Nanobody mutations against a histidine kinase

Target, a TACK group histidine kinase (possibly a single domain): MPLVKKRELPLRVSDIMVKNVITAKENEKIRDIAIKMYENKVGSVVIIDDEGKPIGIVTERDMVYVLARALPPDTPAWMVMTENPVVINENALVIEAMDKMRELNIRHLPVVDQSGKLVGMVSFRDIVDFTATLLSILR

Starting nanobody, numbered sequentially along the chain: QLQLVESGGGLVQAGGSMRLSCAASGSIIGGIMGWHRQAPGKQRELVAAIRGRNTYYDDSVKGRFTISRDNTKNTVYLQMNSLKVEDTAVYYCARYTSGSRPDPDYWGQGTQVTVSS

Computed backbone of the complex, before any changes:
Amino acid sequence: MPLVKKRELPLRVSDIMVKNVITAKENEKIRDIAIKMYENKVGSVVIIDDEGKPIGIVTERDMVYVLARALPPDTPAWMVMTENPVVINENALVIEAMDKMRELNIRHLPVVDQSGKLVGMVSFRDIVDFTATLLSILR
Amino acid sequence: QLQLVESGGGLVQAGGSMRLSCAASGSIIGGIMGWHRQAPGKQRELVAAIRGRNTYYDDSVKGRFTISRDNTKNTVYLQMNSLKVEDTAVYYCARYTSGSRPDPDYWGQGTQVTVSS
Repeated sequence: MPLVKKRELPLRVSDIMVKNVITAKENEKIRDIAIKMYENKVGSVVIIDDEGKPIGIVTERDMVYVLARALPPDTPAWMVMTENPVVINENALVIEAMDKMRELNIRHLPVVDQSGKLVGMVSFRDIVDFTATLLSILR
Repeated sequence: QLQLVESGGGLVQAGGSMRLSCAASGSIIGGIMGWHRQAPGKQRELVAAIRGRNTYYDDSVKGRFTISRDNTKNTVYLQMNSLKVEDTAVYYCARYTSGSRPDPDYWGQGTQVTVSS
């Protein structure tokens, strides 16, 4: 099967990442984070430090935990977040992002620049959508 | 495998103070340490938690209980002041590590705290 022209394929995470990443601080209340998820229609919120570097991630799965365990709405993000989330550099290949997601059984990767600052988000859905586009082109 | 051992529980009169300790068999740096309690006939509930310098307290204990840690001794403390009869429970030390949510990875055996009027 012939490949689509190399210049037409997104090769880097920066080519497919969502740039408008919804963020919060580690002491922000889980109620406010859930509101951000709902209002922005996102499945995750990245917790950043004062330098804009990812220090945690809170997902819809964590909100299920919050509800199931009846945690108070004023519970801070640092109590429910996954600390030191696996990240990927914006210049990394899309296949590397896919490999990390599969190996670590995660659906969301915060994307960072060379200094470690958050610049984007890539999700498993983004990779699936990219693959579906490729398959449509190859038809 | 991390082991957690609570100590310091016992009988105390209402208004009194007590300090619980939780000795860990390994490093407690990184992740969350917490104290939970289970009163007779009730579900186990989170009382206090600590990560680095960040602390969390249930509303029922704010201002009365203080969680602290000594990383060099791999020990977490719960200082309990102004104790009330409703604080009577088995107190458990717990650890959450990265990637082990939603439940603690490790629990101690528990230590009984009984507050008498």

Every structure and binding outcome here is a prediction from a modelled interface, not a measurement.

Step 1. Q: What does N54Y do to the starting design? A: It brings a predicted loss. Binder N54, in CDR2, hydrogen-bonds to target E26 and rests against target W78. The tyrosine variant cannot be placed reliably, so its contacts offer no explanation.

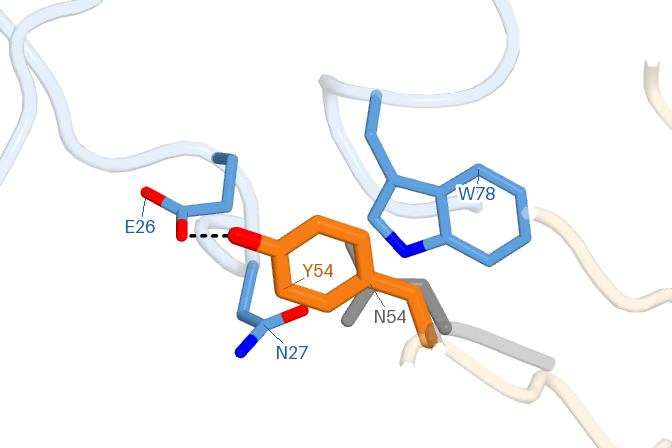
N54Y near target E26 and W78, with the old side chain gray, the new one orange and target residues blue. Here and below, any dashes link polar atoms that lie close in one sampled model; the text counts only contacts that most of the models share.

Step 2. Q: How does R51K, in CDR2, compare with the starting design? A: It comes out ahead in the prediction and becomes the current lead. Arginine forms salt bridges with target E26 and E83, whereas lysine keeps the E83 bridge and still lies against target W78. Binder Y96 takes over from L46 and Y56 in touching target M79. The slimmer cation may let the surfaces settle together differently.

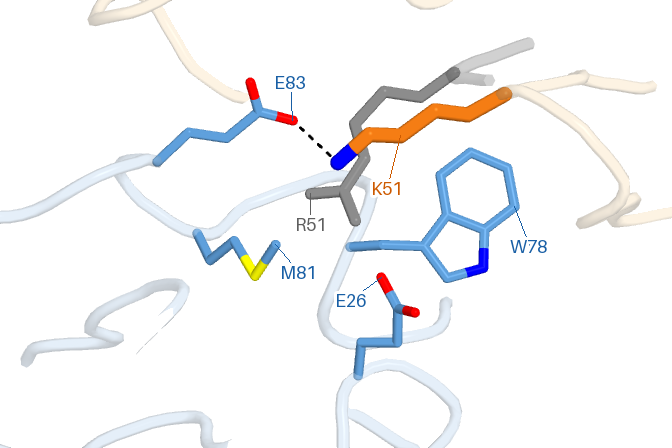
R51K with target E26, W78 and E83.

Step 3. Q: What follows from K51N+Y96S+G99P+R101N? A: The set is predicted to be harmful. Binder N51 loses the salt bridge to target E83. In CDR3, S96 and N101 give up target M79 and V80, respectively, although the P99 backbone bonds to target T82. The missing charge pair may matter, but no mutation is tested alone.

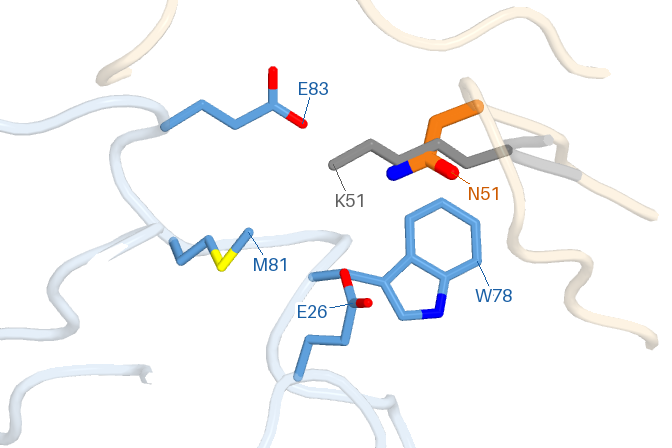
K51N beside target W78 and E83.

Step 4. Q: Where does I29T+K51R+Y96S+R101K land? A: It draws about level in the prediction and is not kept. Binder position 29, in CDR1, makes no lasting contact either way, and R51 preserves the bridge to target E83. Binder K101 leaves target V80, and S96 leaves target M79 as binder Y56 returns to it. The binder's Y96 therefore seems dispensable in this combination.

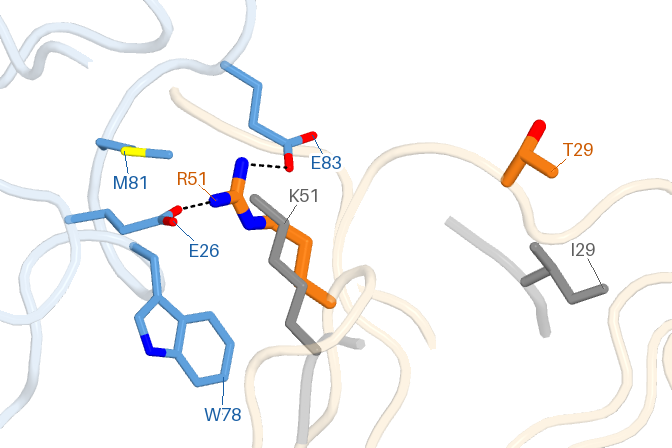
K51R+I29T, shown with target E26, W78 and E83.

Step 5. Q: How does N54D+Y56I+Y96N+R101T fare? A: It falls behind in the prediction. Binder Y56, in CDR2, spreads across target D74, T75, P76 and W78, while isoleucine reaches only T75 and P76. The CDR3 mutations shed their contacts with target M79 and V80. Lost packing may outweigh the additions, which include a hydrogen bond from binder D54 to target N27.

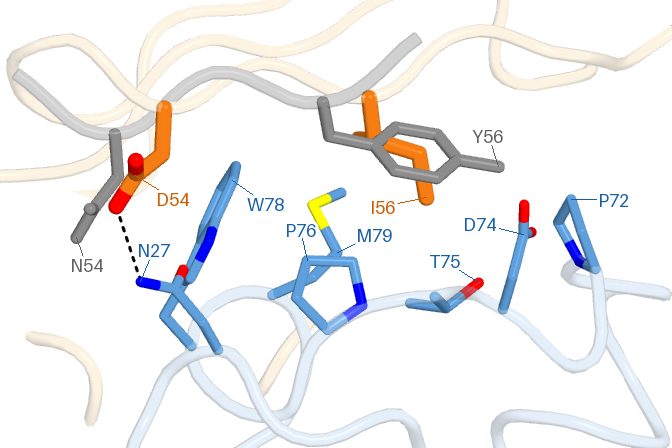
Y56I+N54D with target N27, D74, T75, P76 and W78.

Step 6. Q: What does R101K do alone? A: It is predicted to be harmless but no help, and the current lead stays. Arginine lies against target V80, whereas lysine only grazes target Y65, and binder L46 regains target M79. Neither cation forms a salt bridge here, which may explain the tie.

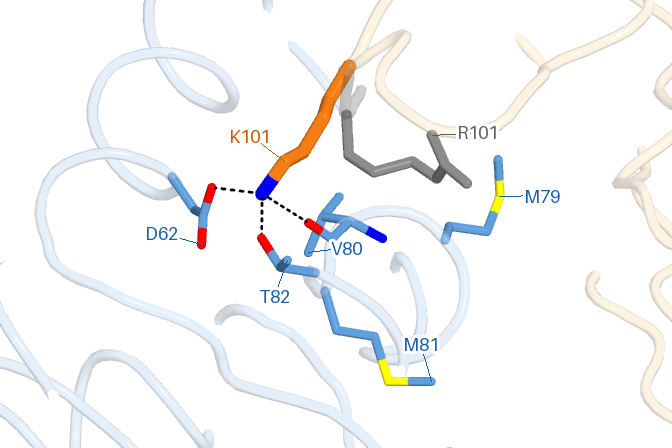
R101K near target D62, V80 and T82.

Step 7. Q: What is the effect of N54D+Y96S+R101M+P102L? A: The result is a predicted loss. Binder D54 bonds to target N27 but brings its negative charge close to target E26. Binder M101 shifts from target V80 to M79, which binder S96 and I32 no longer touch. Binder L102 trades target Y65 for R69, whose salt bridge with binder D103 disappears. Charge repulsion is one plausible cause among several.

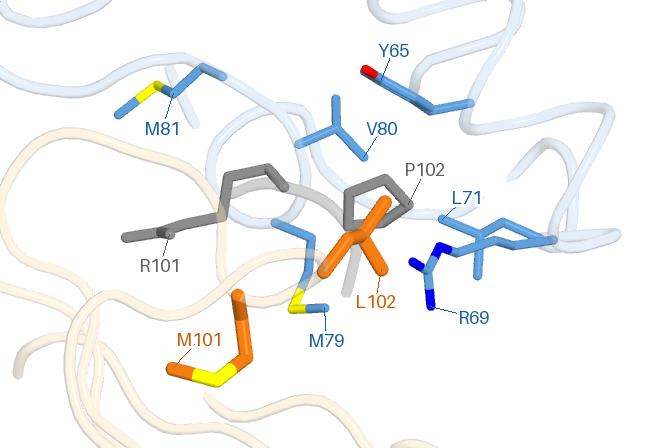
P102L+R101M with target Y65, R69, L71 and M79.

Step 8. Q: How does N54I compare with the current lead? A: It comes out behind in the prediction. Both side chains touch target W78, and binder R101 even gains contacts with target W78 and E83. The contacts do not account for this result.

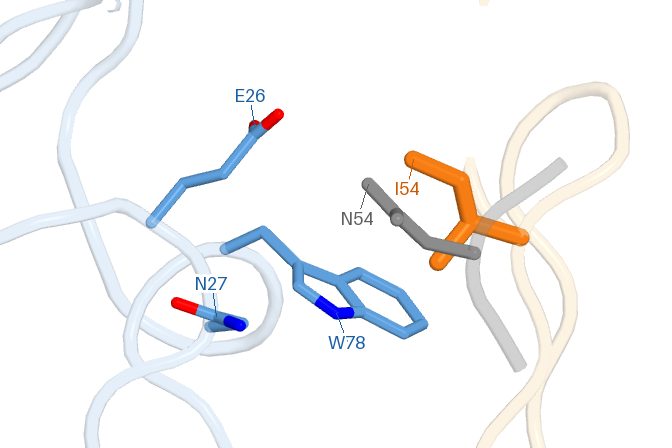
N54I beside target E26, N27 and W78.

Step 9. Q: What happens with G31Y+S100G+P102G+D103T? A: This is a predicted gain, and all four mutations enter the current lead. Binder P102 rests on target Y65 and L71, whereas G102 uses its backbone to hydrogen-bond with target Y65 and the M79 backbone. Binder R101 now forms a salt bridge with target D62 and a backbone bond with target V80. Binder T103 exchanges the bridge to target R69 for packing against Y65, G100 brushes the target, and Y31 makes no stable contact. Glycine's flexibility may let CDR3 lie along the target backbone, though the credit belongs to the whole set.

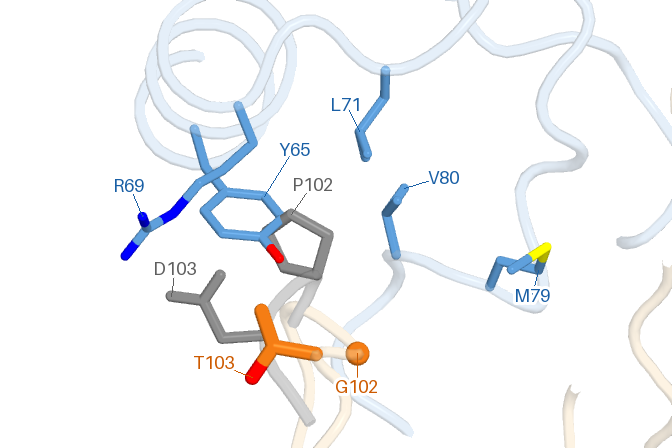
P102G+D103T with target Y65, R69, L71 and M79.

Step 10. Q: How does T97S+S98P+G100S+R101K, all in CDR3, fare? A: The set is predicted to be helpful and is carried forward. Binder K101 keeps the bridge to target D62, hydrogen-bonds to target T82 and the V80 backbone, and avoids arginine's closeness to the positive target R61. The binder's S100 backbone bonds to target Y65, while positions 97 and 98 still make no lasting contact. Lysine, neutral in effect in step 6, may suit the remodelled loop, but its share is not isolated.

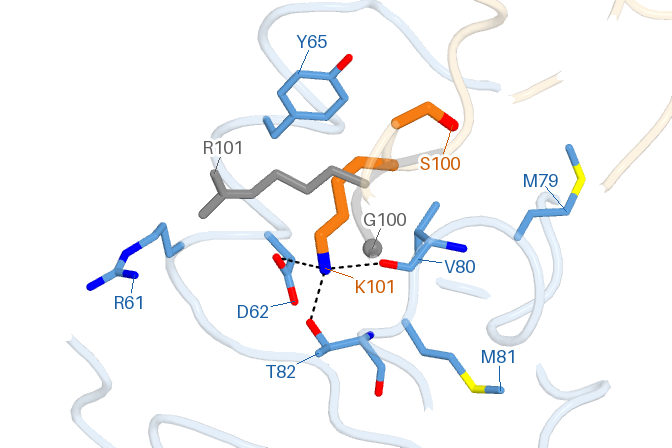
R101K+G100S among target R61, D62, Y65, V80 and T82.

Step 11. Q: What comes of K51R+N54H+S100E+K101R? A: A large predicted loss follows. Binder R101 forfeits lysine's contacts and sits near the like charge of target R61. Binder E100 swaps the bond to target Y65 for contact with T82, and binder G102 loses its backbone bond to target M79. The CDR2 replacements keep their partners, which points to disruption of CDR3 as the likelier cause.

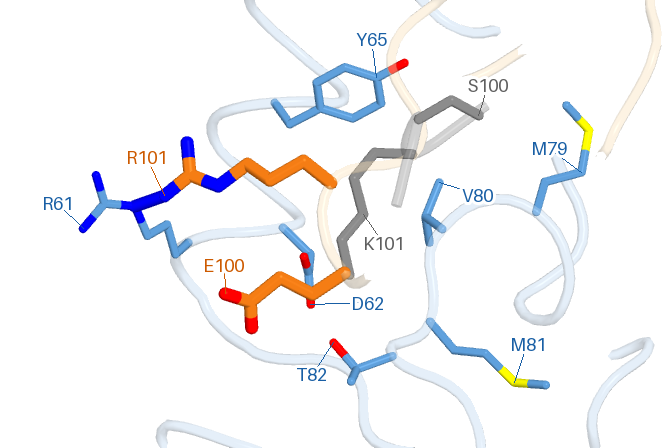
K101R+S100E with target R61, D62, Y65 and T82.

Step 12. Q: Where does Y56W+K101Y+G102W+T103L land? A: It comes out far behind in the prediction. Binder Y101 hydrogen-bonds to target D62 but offers it no opposite charge. Binder W102 touches target L71 and M79 without glycine's backbone bond, and L103 trades the bond to target Y65 for contact with R69. Binder W56 leaves target D74 and reaches M79. Hydrophobic bulk appears a poor substitute for the polar bonds of CDR3.

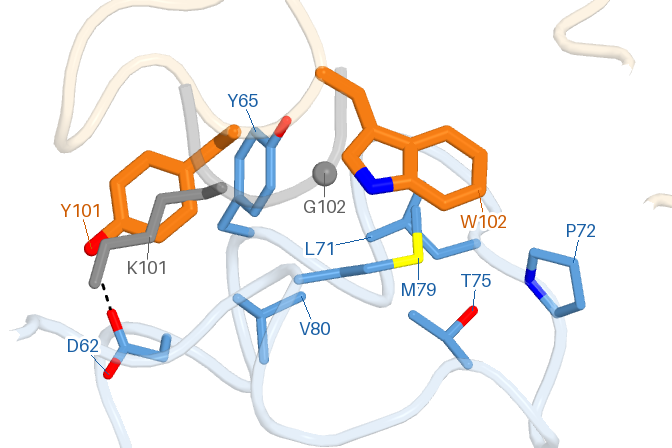
K101Y+G102W near target D62, Y65, L71 and M79.

Step 13. Q: What does K101T do alone? A: It is predicted to be very harmful. Threonine touches target Y65 and V80, but the salt bridge to target D62 and the hydrogen bonds to V80 and T82 vanish. This single mutation suggests that the site needs lysine's reach and charged tip.

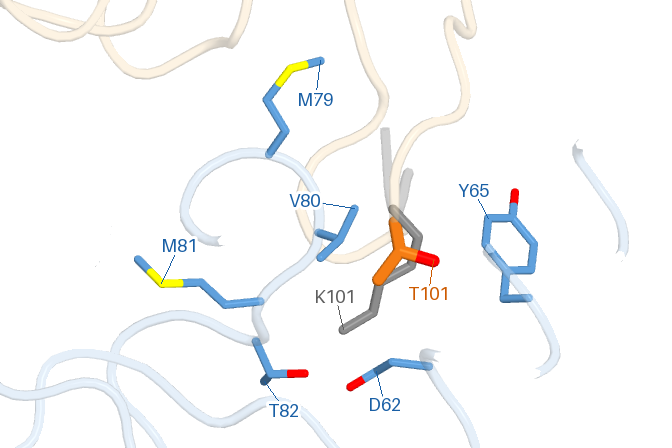
K101T with target D62, Y65, V80 and T82.

Step 14. Q: What is the effect of K51N+Y96S+G99R+K101S? A: The predicted loss is large. Binder N51 and S101 cannot keep the salt bridges to target E83 and D62, although serine still hydrogen-bonds to D62. Binder S96 loses its packing and G102 its backbone bond with target M79, while R99 only skims the target. New contacts, including a bridge from binder R53 to target E26, apparently cannot compensate.

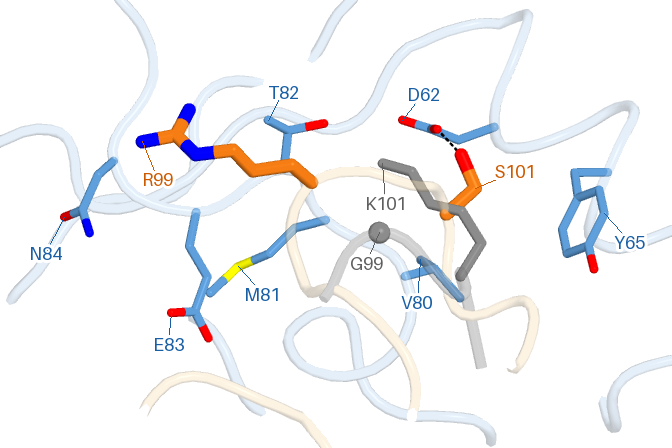
K101S+G99R beside target D62, T82, E83 and N84.

Step 15. Q: How does N54F compare with the current lead? A: It trails in the prediction. Phenylalanine lies against target E26 and W78 but cannot make asparagine's hydrogen bond to E26, and binder K101 loses its packing against target D62. A compact, neutral, polar side chain may fit best beside this acidic residue.

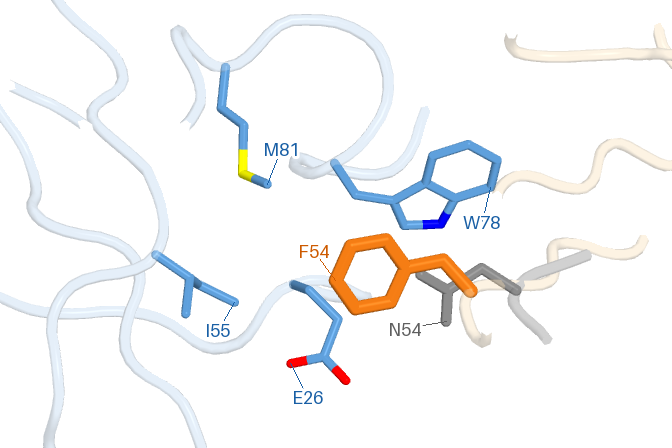
N54F with target E26 and W78.

The best design is the lead from step 10, far ahead of the start in the prediction, with a moderately confident modelled interface. It carries G31Y+R51K+T97S+S98P+R101K+P102G+D103T, position 100 having returned to serine.

Final sequence: QLQLVESGGGLVQAGGSMRLSCAASGSIIGYIMGWHRQAPGKQRELVAAIKGRNTYYDDSVKGRFTISRDNTKNTVYLQMNSLKVEDTAVYYCARYSPGSKGTPDYWGQGTQVTVSS

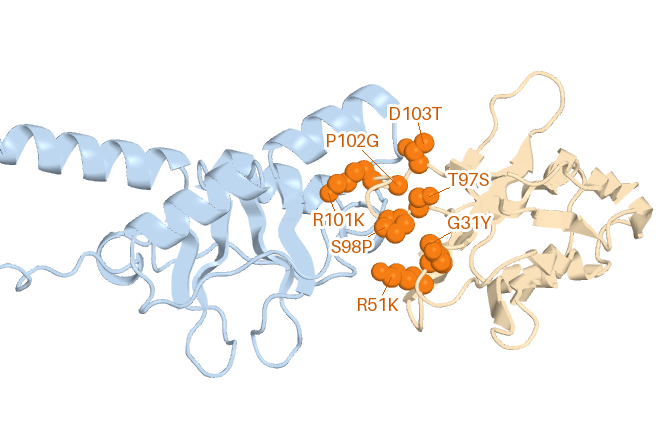
The final complex, with the target pale blue, the binder pale orange and side chains that differ from the start as orange spheres.

The predictions favor a binder that covers target W78 and M79 with nonpolar and aromatic side chains, here I32, L46, A49, Y56 and Y96. In CDR2, they favor lysine at 51 to pair with target E83, and asparagine at 54 beside target E26. In CDR3, the clearest preference is lysine at 101, reaching target D62, V80 and T82. Around it, small binder residues S100, G102 and T103 hydrogen-bond to target Y65 or the M79 backbone, though their support comes only from combined mutations.

The predictions disfavor aromatic or hydrophobic replacements at binder position 54 and a short, uncharged residue at 101. With less certainty, they also argue against removing the charge at 51, adding bulk at 102, or placing like charges near target E26 and R61.